Student: The target is antibiotic biosynthesis monooxygenase: MITVSNRIPVHPDHSEAFEKRFQERLGLVDKMDGFIAYRLLRPTKEDQPYVVLTFWESEEKFRAWTSSDEFREQHKKERTLGPEAFTGPVQLEVHEIAQESGATLS

The starting nanobody, numbered sequentially, is: QVKLEESGGGLVQAGRSLRLSCAASEHLDDFNILGWFRQAPGKERESVAVIDDFLGIISYADSVKGRFTISRDNAKKTLYLQMNSLKPEDTAVYYCAASKPYGYDDLSWGQGTQVTVSS

Predicted starting complex, target first:
């Protein structure tokens, strides 16, 4: 099981629009083979990014989704927000879960 | 493997404009990541403008926002960077980059084109 983190630096003035628009575009990933869970992490400090956090059975399953016809047909080339909504580039991180404890989050 | 070829660099006076082009061997709609990066002498390569089709966003470095515009023409298989109001600090080698798999670790790169902005 892996996590994929997209770190997205969003202007505070556009945070509501980002959360609404991004939520609308995630409905298809919930149906993909190997998808486990989704979390949208809102920054608690102004200089921190949003994080789109997804959980997958494997990196292979994640990569298969990003290359699928379903993904391409649903993701239009037009962006959902203009470049003024963002303060910098997106960064992507992939991690294996090495340790886990506590209650299962839902 | 995609072939990327930049053009449009050169010497230009501050305050002027340049348009960089990046010709690709494949249709740009096949890529999750398309972007322009630059490297100034003695500095690390940095992102300038990136189209992230996986997230559906376009982002710019703060230093170029409002002055530079990334765009693409799928029919011509060409990625563009319109650079307006150029400053001496924009002097760098500019690279076109792309990736079919989603990720920033294994971008395919062009050879680079030099942009020099004189005061």
């Amino acid at each position: 099981m892996i996590t994929v983190s997209n770190r997205i630096p969003v202007h505070p003035d556009h945070s509501e629009a980002f959360e609404k628009r991004f939520q609308e575009r995630l409905g298809l990933v919930d149906k993909m083979d190997g998808f486990i869970a989704y979390r949208l992490l809102r920054p608690t400090k102004e200089d921190q990014p949003y994080v789109v956090l997804t959980f997958w059975e494997s990196e292979e399953k994640f990569r298969a989704w990003t290359s699928s016809d379903e993904f391409r047909e649903q993701h239009k080339k037009e962006r959902t927000l203009g470049p003024e909504a963002f303060t910098g580039p997106v960064q992507l991180e992939v991690h294996e879960i090495a340790q886990e404890s506590g209650a299962t989050l839902s | 493997q995609v072939k990327l070829e930049e053009s449009g660099g050169g010497l230009v006076q501050a305050g002027r404009s340049l348009r960089l082009s990046c010709a690709a061997s494949e249709h740009l709609d096949d890529f999750n990541i398309l972007g322009w990066f630059r490297q100034a002498p003695g500095k690390e390569r940095e992102s300038v403008a990136v189209i992230d089709d996986f997230l559906g966003i376009i982002s710019y470095a703060d230093s170029v926002k409002g002055r530079f515009t990334i765009s693409r023409d799928n029919a011509k298989k060409t990625l563009y960077l319109q650079m307006n109001s150029l400053k001496p600090e924009d002097t760098a080698v500019y690279y076109c980059a792309a990736s079919k798999p989603y990720g920033y670790d294994d971008l395919s790169w062009g050879q680079g084109t030099q942009v020099t902005v004189s005061s």

All structures and binding effects here come from computation, not measurement.

Do asparagine in place of the binder's Asp29 and serine in place of Tyr104 push affinity up or down?

Tutor: Down, by prediction, and no reliable pose emerges. Asp29 has no steady contact to lose, but Tyr104 lies against the target's Val90 and Leu92, nonpolar surface that serine is probably too small to cover.

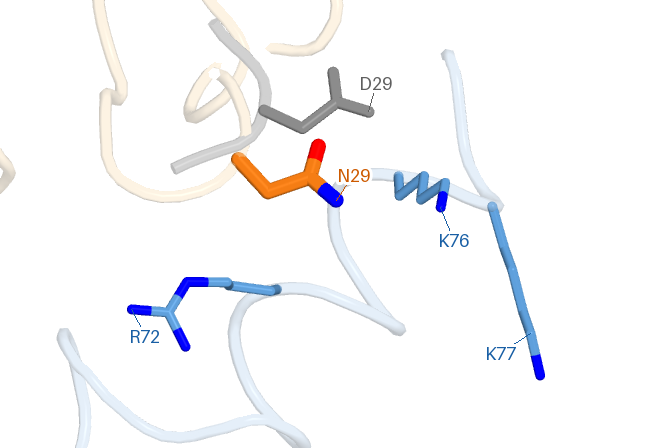
Asparagine replacing Asp29 near target Arg72, Lys76 and Lys77, with the old side chain gray, the new orange and target residues blue. Dashes in these pictures mark polar contacts in a single prediction; some don't hold up in repeat predictions, and the text doesn't count them.

Student: How do serine in place of Asp53, leucine in place of Gly56 and lysine in place of Tyr104 change affinity?

Tutor: They probably lower it, leaving the placement uncertain. Asp53 and Gly56 only graze the target. Lysine would put a charge where tyrosine covers nonpolar side chains, though any of the swaps could be responsible.

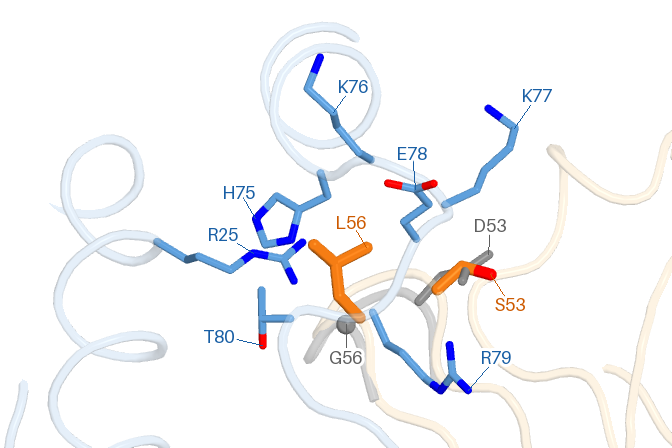
Leucine at 56 and serine at 53, overlaid on the earlier pose, near target Arg25, His75 and Arg79.

Student: Leucine in place of Phe54, glutamate in place of Gly56 and asparagine in place of Tyr104: good or bad for binding?

Tutor: Bad; predicted binding drops, with no dependable pose. Phe54 nestles against the target's Phe62, Trp65, Thr66 and Phe71. Removing both its ring and Tyr104's may cost too much packing, so the starting design remains the running best.

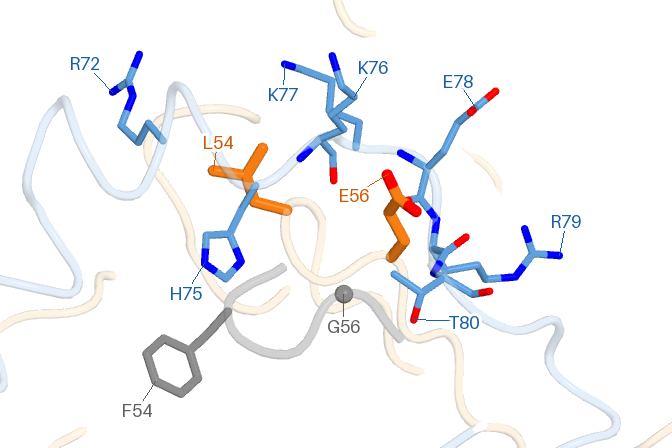
Leucine at 54 and glutamate at 56, overlaid on the earlier pose, near target His75 and Arg79.

Student: Which way does affinity move with tyrosine in place of Asp52, phenylalanine in place of Ser59 and tyrosine in place of Gly103?

Tutor: Sharply up, in the prediction, making this the running best. All three old residues merely brush the target. Now Tyr52 rests on target Val90 and hydrogen-bonds to its backbone, while Phe59 covers target Gly88 and Pro89. Flat rings plausibly suit that stretch, where glycine leaves the backbone exposed. Tyr103 only skims target Arg63. The binder also shifts, so no single swap earns the credit.

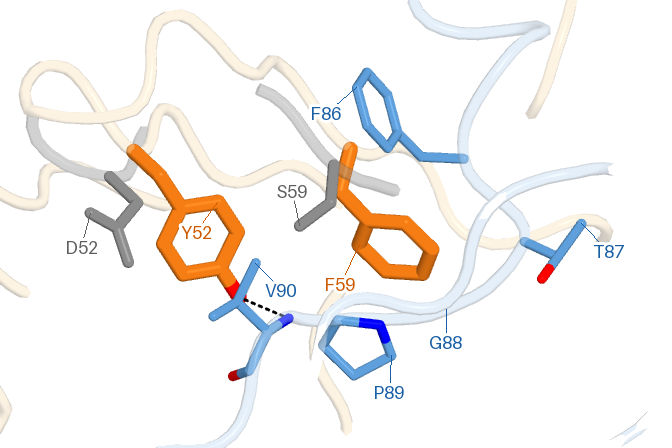
Phenylalanine at 59 and tyrosine at 52 beside target Gly88, Pro89 and Val90.

Student: What happens to affinity with tyrosine in place of Gly56, asparagine in place of Phe59 and valine in place of Tyr104?

Tutor: It probably falls steeply, and no convincing pose remains. In the running best, Tyr104 hydrogen-bonds to target Asn6 and meets Phe62, Thr66 and Leu92. Valine cannot make that bond, asparagine gives up Phe59's ring, and tyrosine at 56 may crowd the loop.

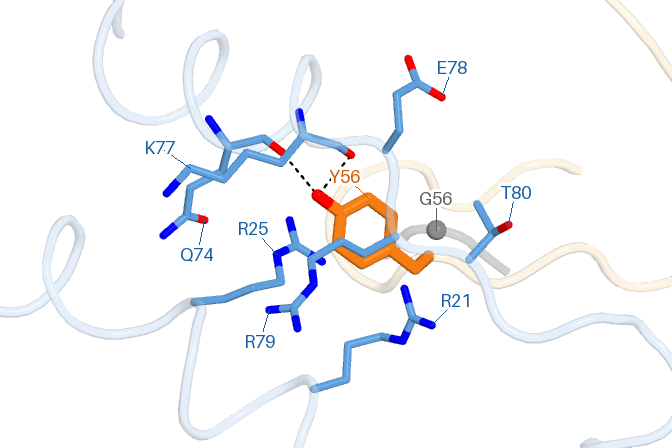
Tyrosine replacing Gly56 near target Arg21, Arg25 and Arg79.

Student: Are valine in place of Tyr52 and alanine in place of Asp105 a good idea?

Tutor: No, predicted binding drops heavily, without a trustworthy pose. Valine has neither tyrosine's reach nor its hydroxyl for engaging target Val90. Alanine also shortens a side chain that touches target Leu92, so both may contribute.

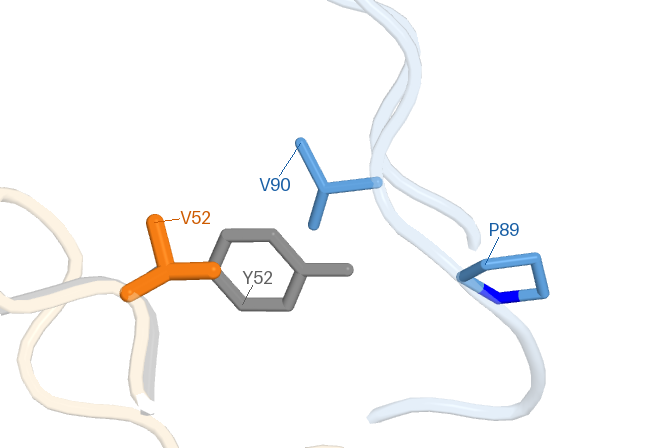
Valine replacing Tyr52 beside target Pro89 and Val90.

Student: Is affinity higher or lower with glutamine in place of Leu55, leucine in place of Phe59, lysine in place of Tyr103 and valine in place of Tyr104?

Tutor: Much lower, as modelled, with the pose unresolved. Leu55 sits among the target's Ile8, Phe22 and Val90, a greasy patch that probably disfavors glutamine's polar amide. Three aromatic rings disappear too, which obscures the cause.

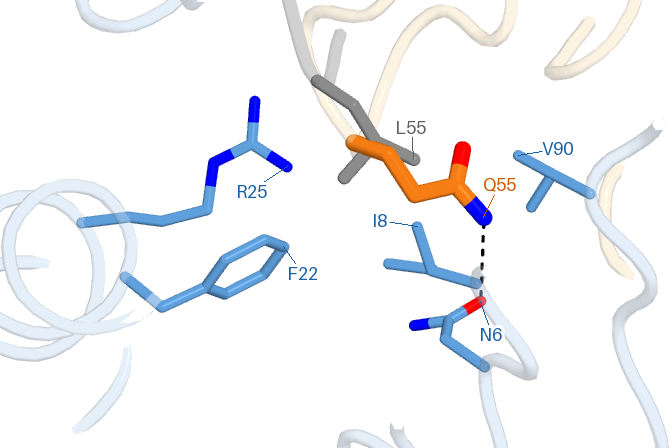
Glutamine replacing Leu55 among target Ile8, Phe22 and Val90.

Student: How does leucine in place of Asn32 change affinity?

Tutor: It probably raises it, and this becomes the running best. Asparagine hardly reaches target Phe71, whereas leucine packs against the ring, although the binder's Pro101 loses its own contact there. This swap stands alone, so the gain is its own, presumably because a hydrocarbon suits that aromatic surface better than an amide.

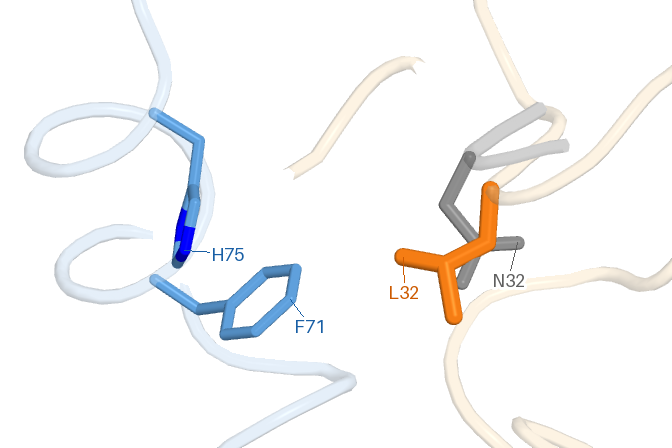
Leucine replacing Asn32 beside target Phe71 and His75.

Student: Arginine in place of Asp53, valine in place of Leu55, glutamate in place of Pro101 and glycine in place of Tyr102: help or harm?

Tutor: Help; predicted affinity rises, and all four carry forward. Position 53 trades a salt bridge with target Arg79 for a backbone hydrogen bond to His75. Val55 keeps target Ile8 and Phe22, adding Asn6 but leaving Val90. Glu101 moves from target Thr66 to Arg63, taking over the packing and backbone bond that Tyr102 supplied, while Gly102 scarcely touches anything. The pose shifts, and binder Asp30 pairs with target Arg72. The gain may belong to the whole rearrangement.

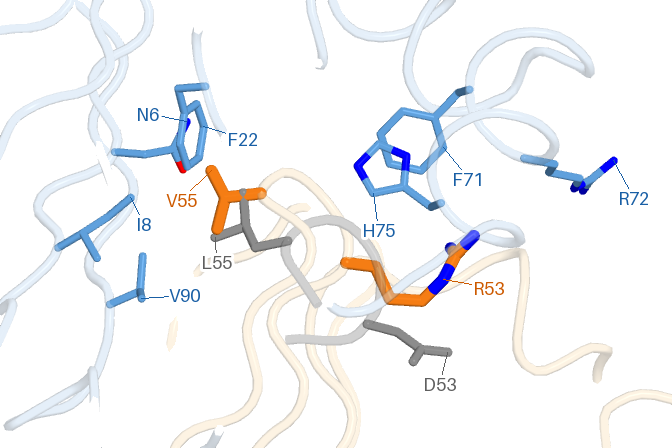
Valine at 55 and arginine at 53 with target Asn6, Ile8, Phe22, Arg72 and His75.

Student: Do lysine in place of Leu32, threonine in place of Val55 and leucine in place of Phe59 send affinity up or down?

Tutor: Far down, by prediction, with no credible pose. Lysine brings charge to Leu32's spot on target Thr66 and Phe71. Threonine matches valine's shape but offers a hydroxyl to target Ile8 and Phe22, and leucine lacks Phe59's flat face. Each could weaken a nonpolar contact.

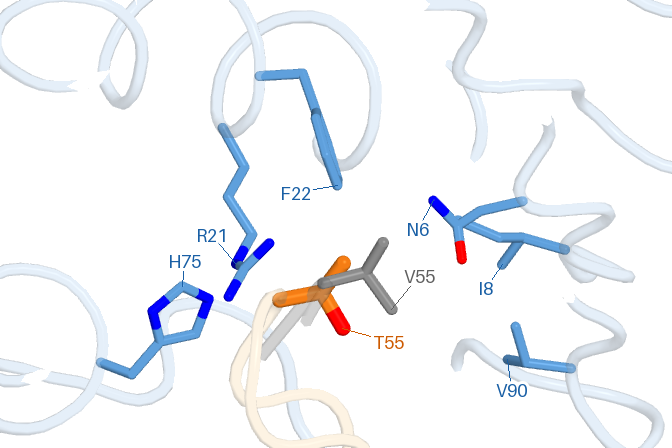
Threonine replacing Val55, overlaid on the earlier pose, near target Asn6, Ile8 and Phe22.

Student: What do glycine in place of Tyr52 and leucine in place of Gly102 do to affinity?

Tutor: They probably cut it severely, and the binder finds no clear placement. Glycine removes the ring lying on target Pro89 and Val90. Leucine adds bulk near target Leu92, perhaps more than this pose accommodates.

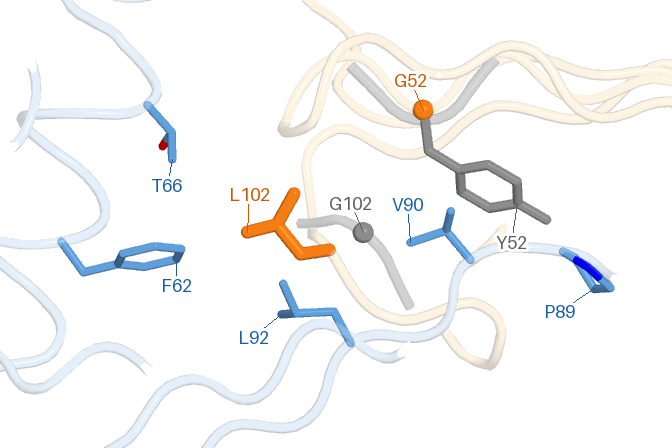
Leucine at 102 and glycine at 52 near target Pro89, Val90 and Leu92.

Student: Serine in place of Phe54 and aspartate in place of Tyr104: good or bad for binding?

Tutor: Good; computed affinity rises, giving a new running best. Phe54's packing on target Asn6 and Phe71 gives way to serine's hydrogen bond with Asn6, and its backbone bond moves from His75 to Arg25. Tyr104 leaves target Val90, and aspartate just grazes Gln91. Binder Asp29 takes over from Asp30 in pairing with target Arg72, while Tyr52 loses its hydrogen bond. Earlier variants replacing Tyr104 fare worse, but the pose has since changed, which may make that ring dispensable.

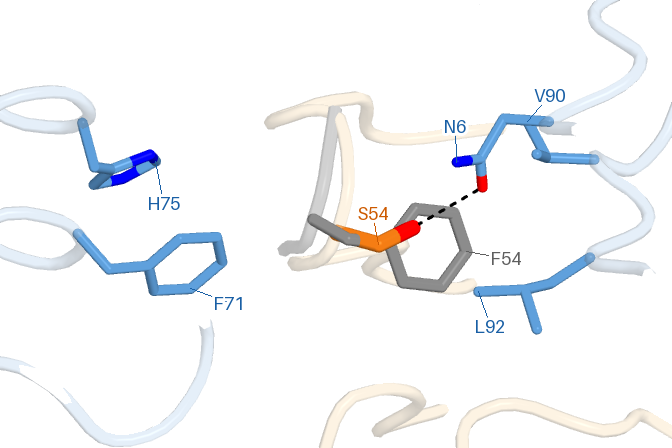
Serine replacing Phe54 near target Asn6, Phe71 and His75.

Student: Which direction does affinity take with aspartate in place of Arg53 and asparagine in place of Tyr103?

Tutor: Down, the prediction says. Aspartate removes a positive charge close to target Arg72, touches Phe71 and makes a backbone bond to His75, all seemingly helpful. But Tyr103 now hydrogen-bonds to target Arg63 and covers Leu92 and Val94, while asparagine barely reaches that strand. That loss likely outweighs any relief.

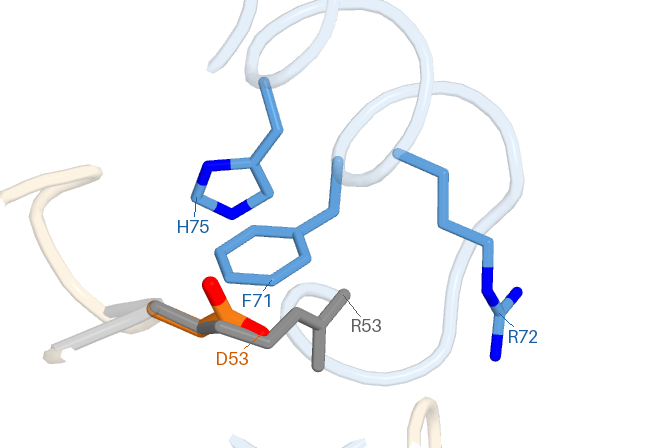
Aspartate replacing Arg53 near target Phe71, Arg72 and His75.

Student: How is affinity affected by leucine in place of Arg53, leucine in place of Val55 and proline in place of Tyr103?

Tutor: It probably drops a long way. Leu53 meets target His75 and Leu55 adds Val90, but loses the backbone bond to Arg21. Pro103 touches target Gln91 and Leu92, without tyrosine's hold on Arg63 and Val94. The binder shifts, and Ser54's bond to target Asn6 breaks. The added nonpolar contacts apparently cannot compensate.

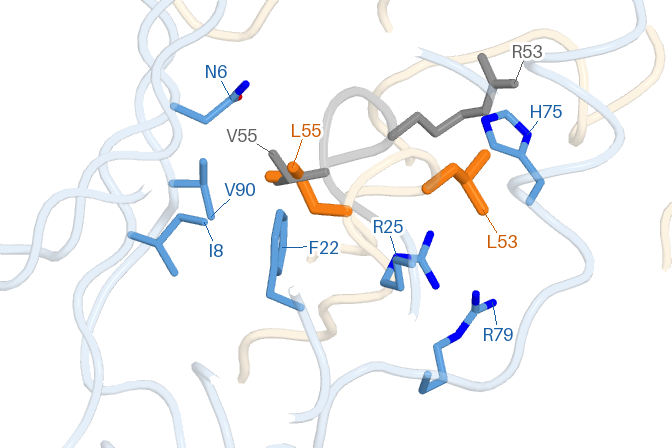
Leucines at 55 and 53 near target Ile8, Phe22, His75 and Val90.

Student: Is glycine in place of Glu101 good or bad for binding?

Tutor: Neither, really. Predicted binding holds about steady, and the running best keeps glutamate. Glycine preserves the backbone bond to target Arg63, while losing both the packing there and the like-charge encounter with target Glu59. Those may cancel, or the side chain may matter little.

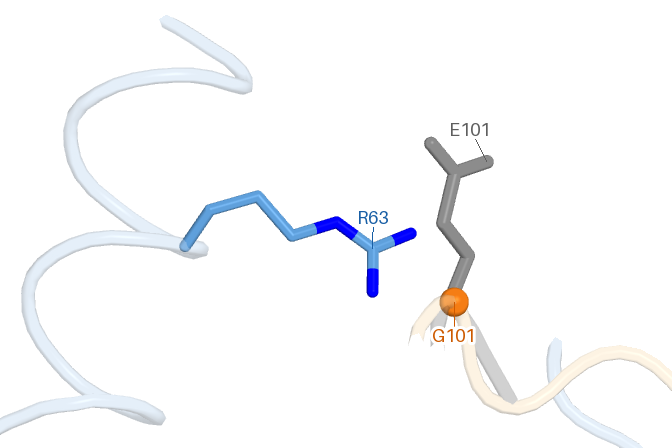
Glycine replacing Glu101 beside target Arg63.

Student: Do aspartate in place of Tyr52 and threonine in place of Ile57 push affinity up or down?

Tutor: Steeply down, as computed, with no settled pose. Tyr52 covers target Pro89 and Val90, and Ile57 fits against Ile8, Phe86 and Val90. Smaller, polar replacements probably undermine this shared hydrophobic patch.

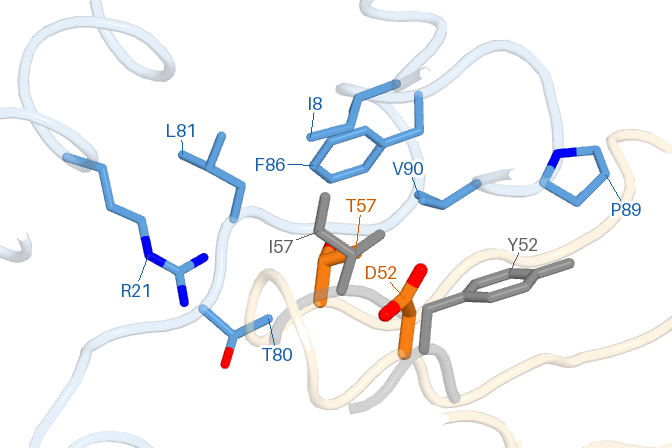
Threonine at 57 and aspartate at 52 near target Ile8, Phe86, Pro89 and Val90.

Student: Which design is best overall?

Tutor: The variant that introduces Ser54 and Asp104, predicted to bind far better than the start, with a confidently modelled interface: QVKLEESGGGLVQAGRSLRLSCAASEHLDDFLILGWFRQAPGKERESVAVIYRSVGIIFYADSVKGRFTISRDNAKKTLYLQMNSLKPEDTAVYYCAASKEGYDDDLSWGQGTQVTVSS

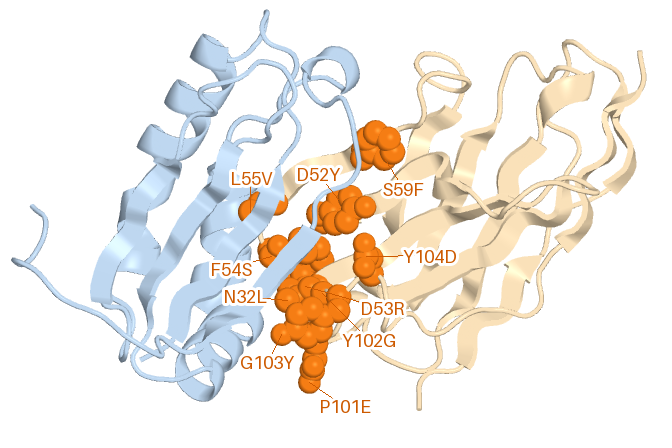
The final complex, with the target pale blue, the binder pale orange and side chains differing from the start as orange spheres.

Student: What does this target want from a binder?

Tutor: The predictions favor aromatic rings at binder positions 52 and 59 over the target's Gly88 to Val90, and compact hydrophobic residues at 55 and 57 against its Ile8, Phe22 and Phe86. They favor leucine at 32 on target Phe71, and tyrosine at 103 spanning target Arg63, Leu92 and Val94. Polar support comes from Ser54 bonding to target Asn6, Asp29 pairing with target Arg72, and a backbone bond from 101, whose side chain seems optional.

They disfavor shrinking 52, 59 or 103 and making 32, 55 or 57 polar. Most of that evidence comes from combined swaps, so individual preferences remain inferences, and the value of a ring at 54 or 104 seems to depend on the pose.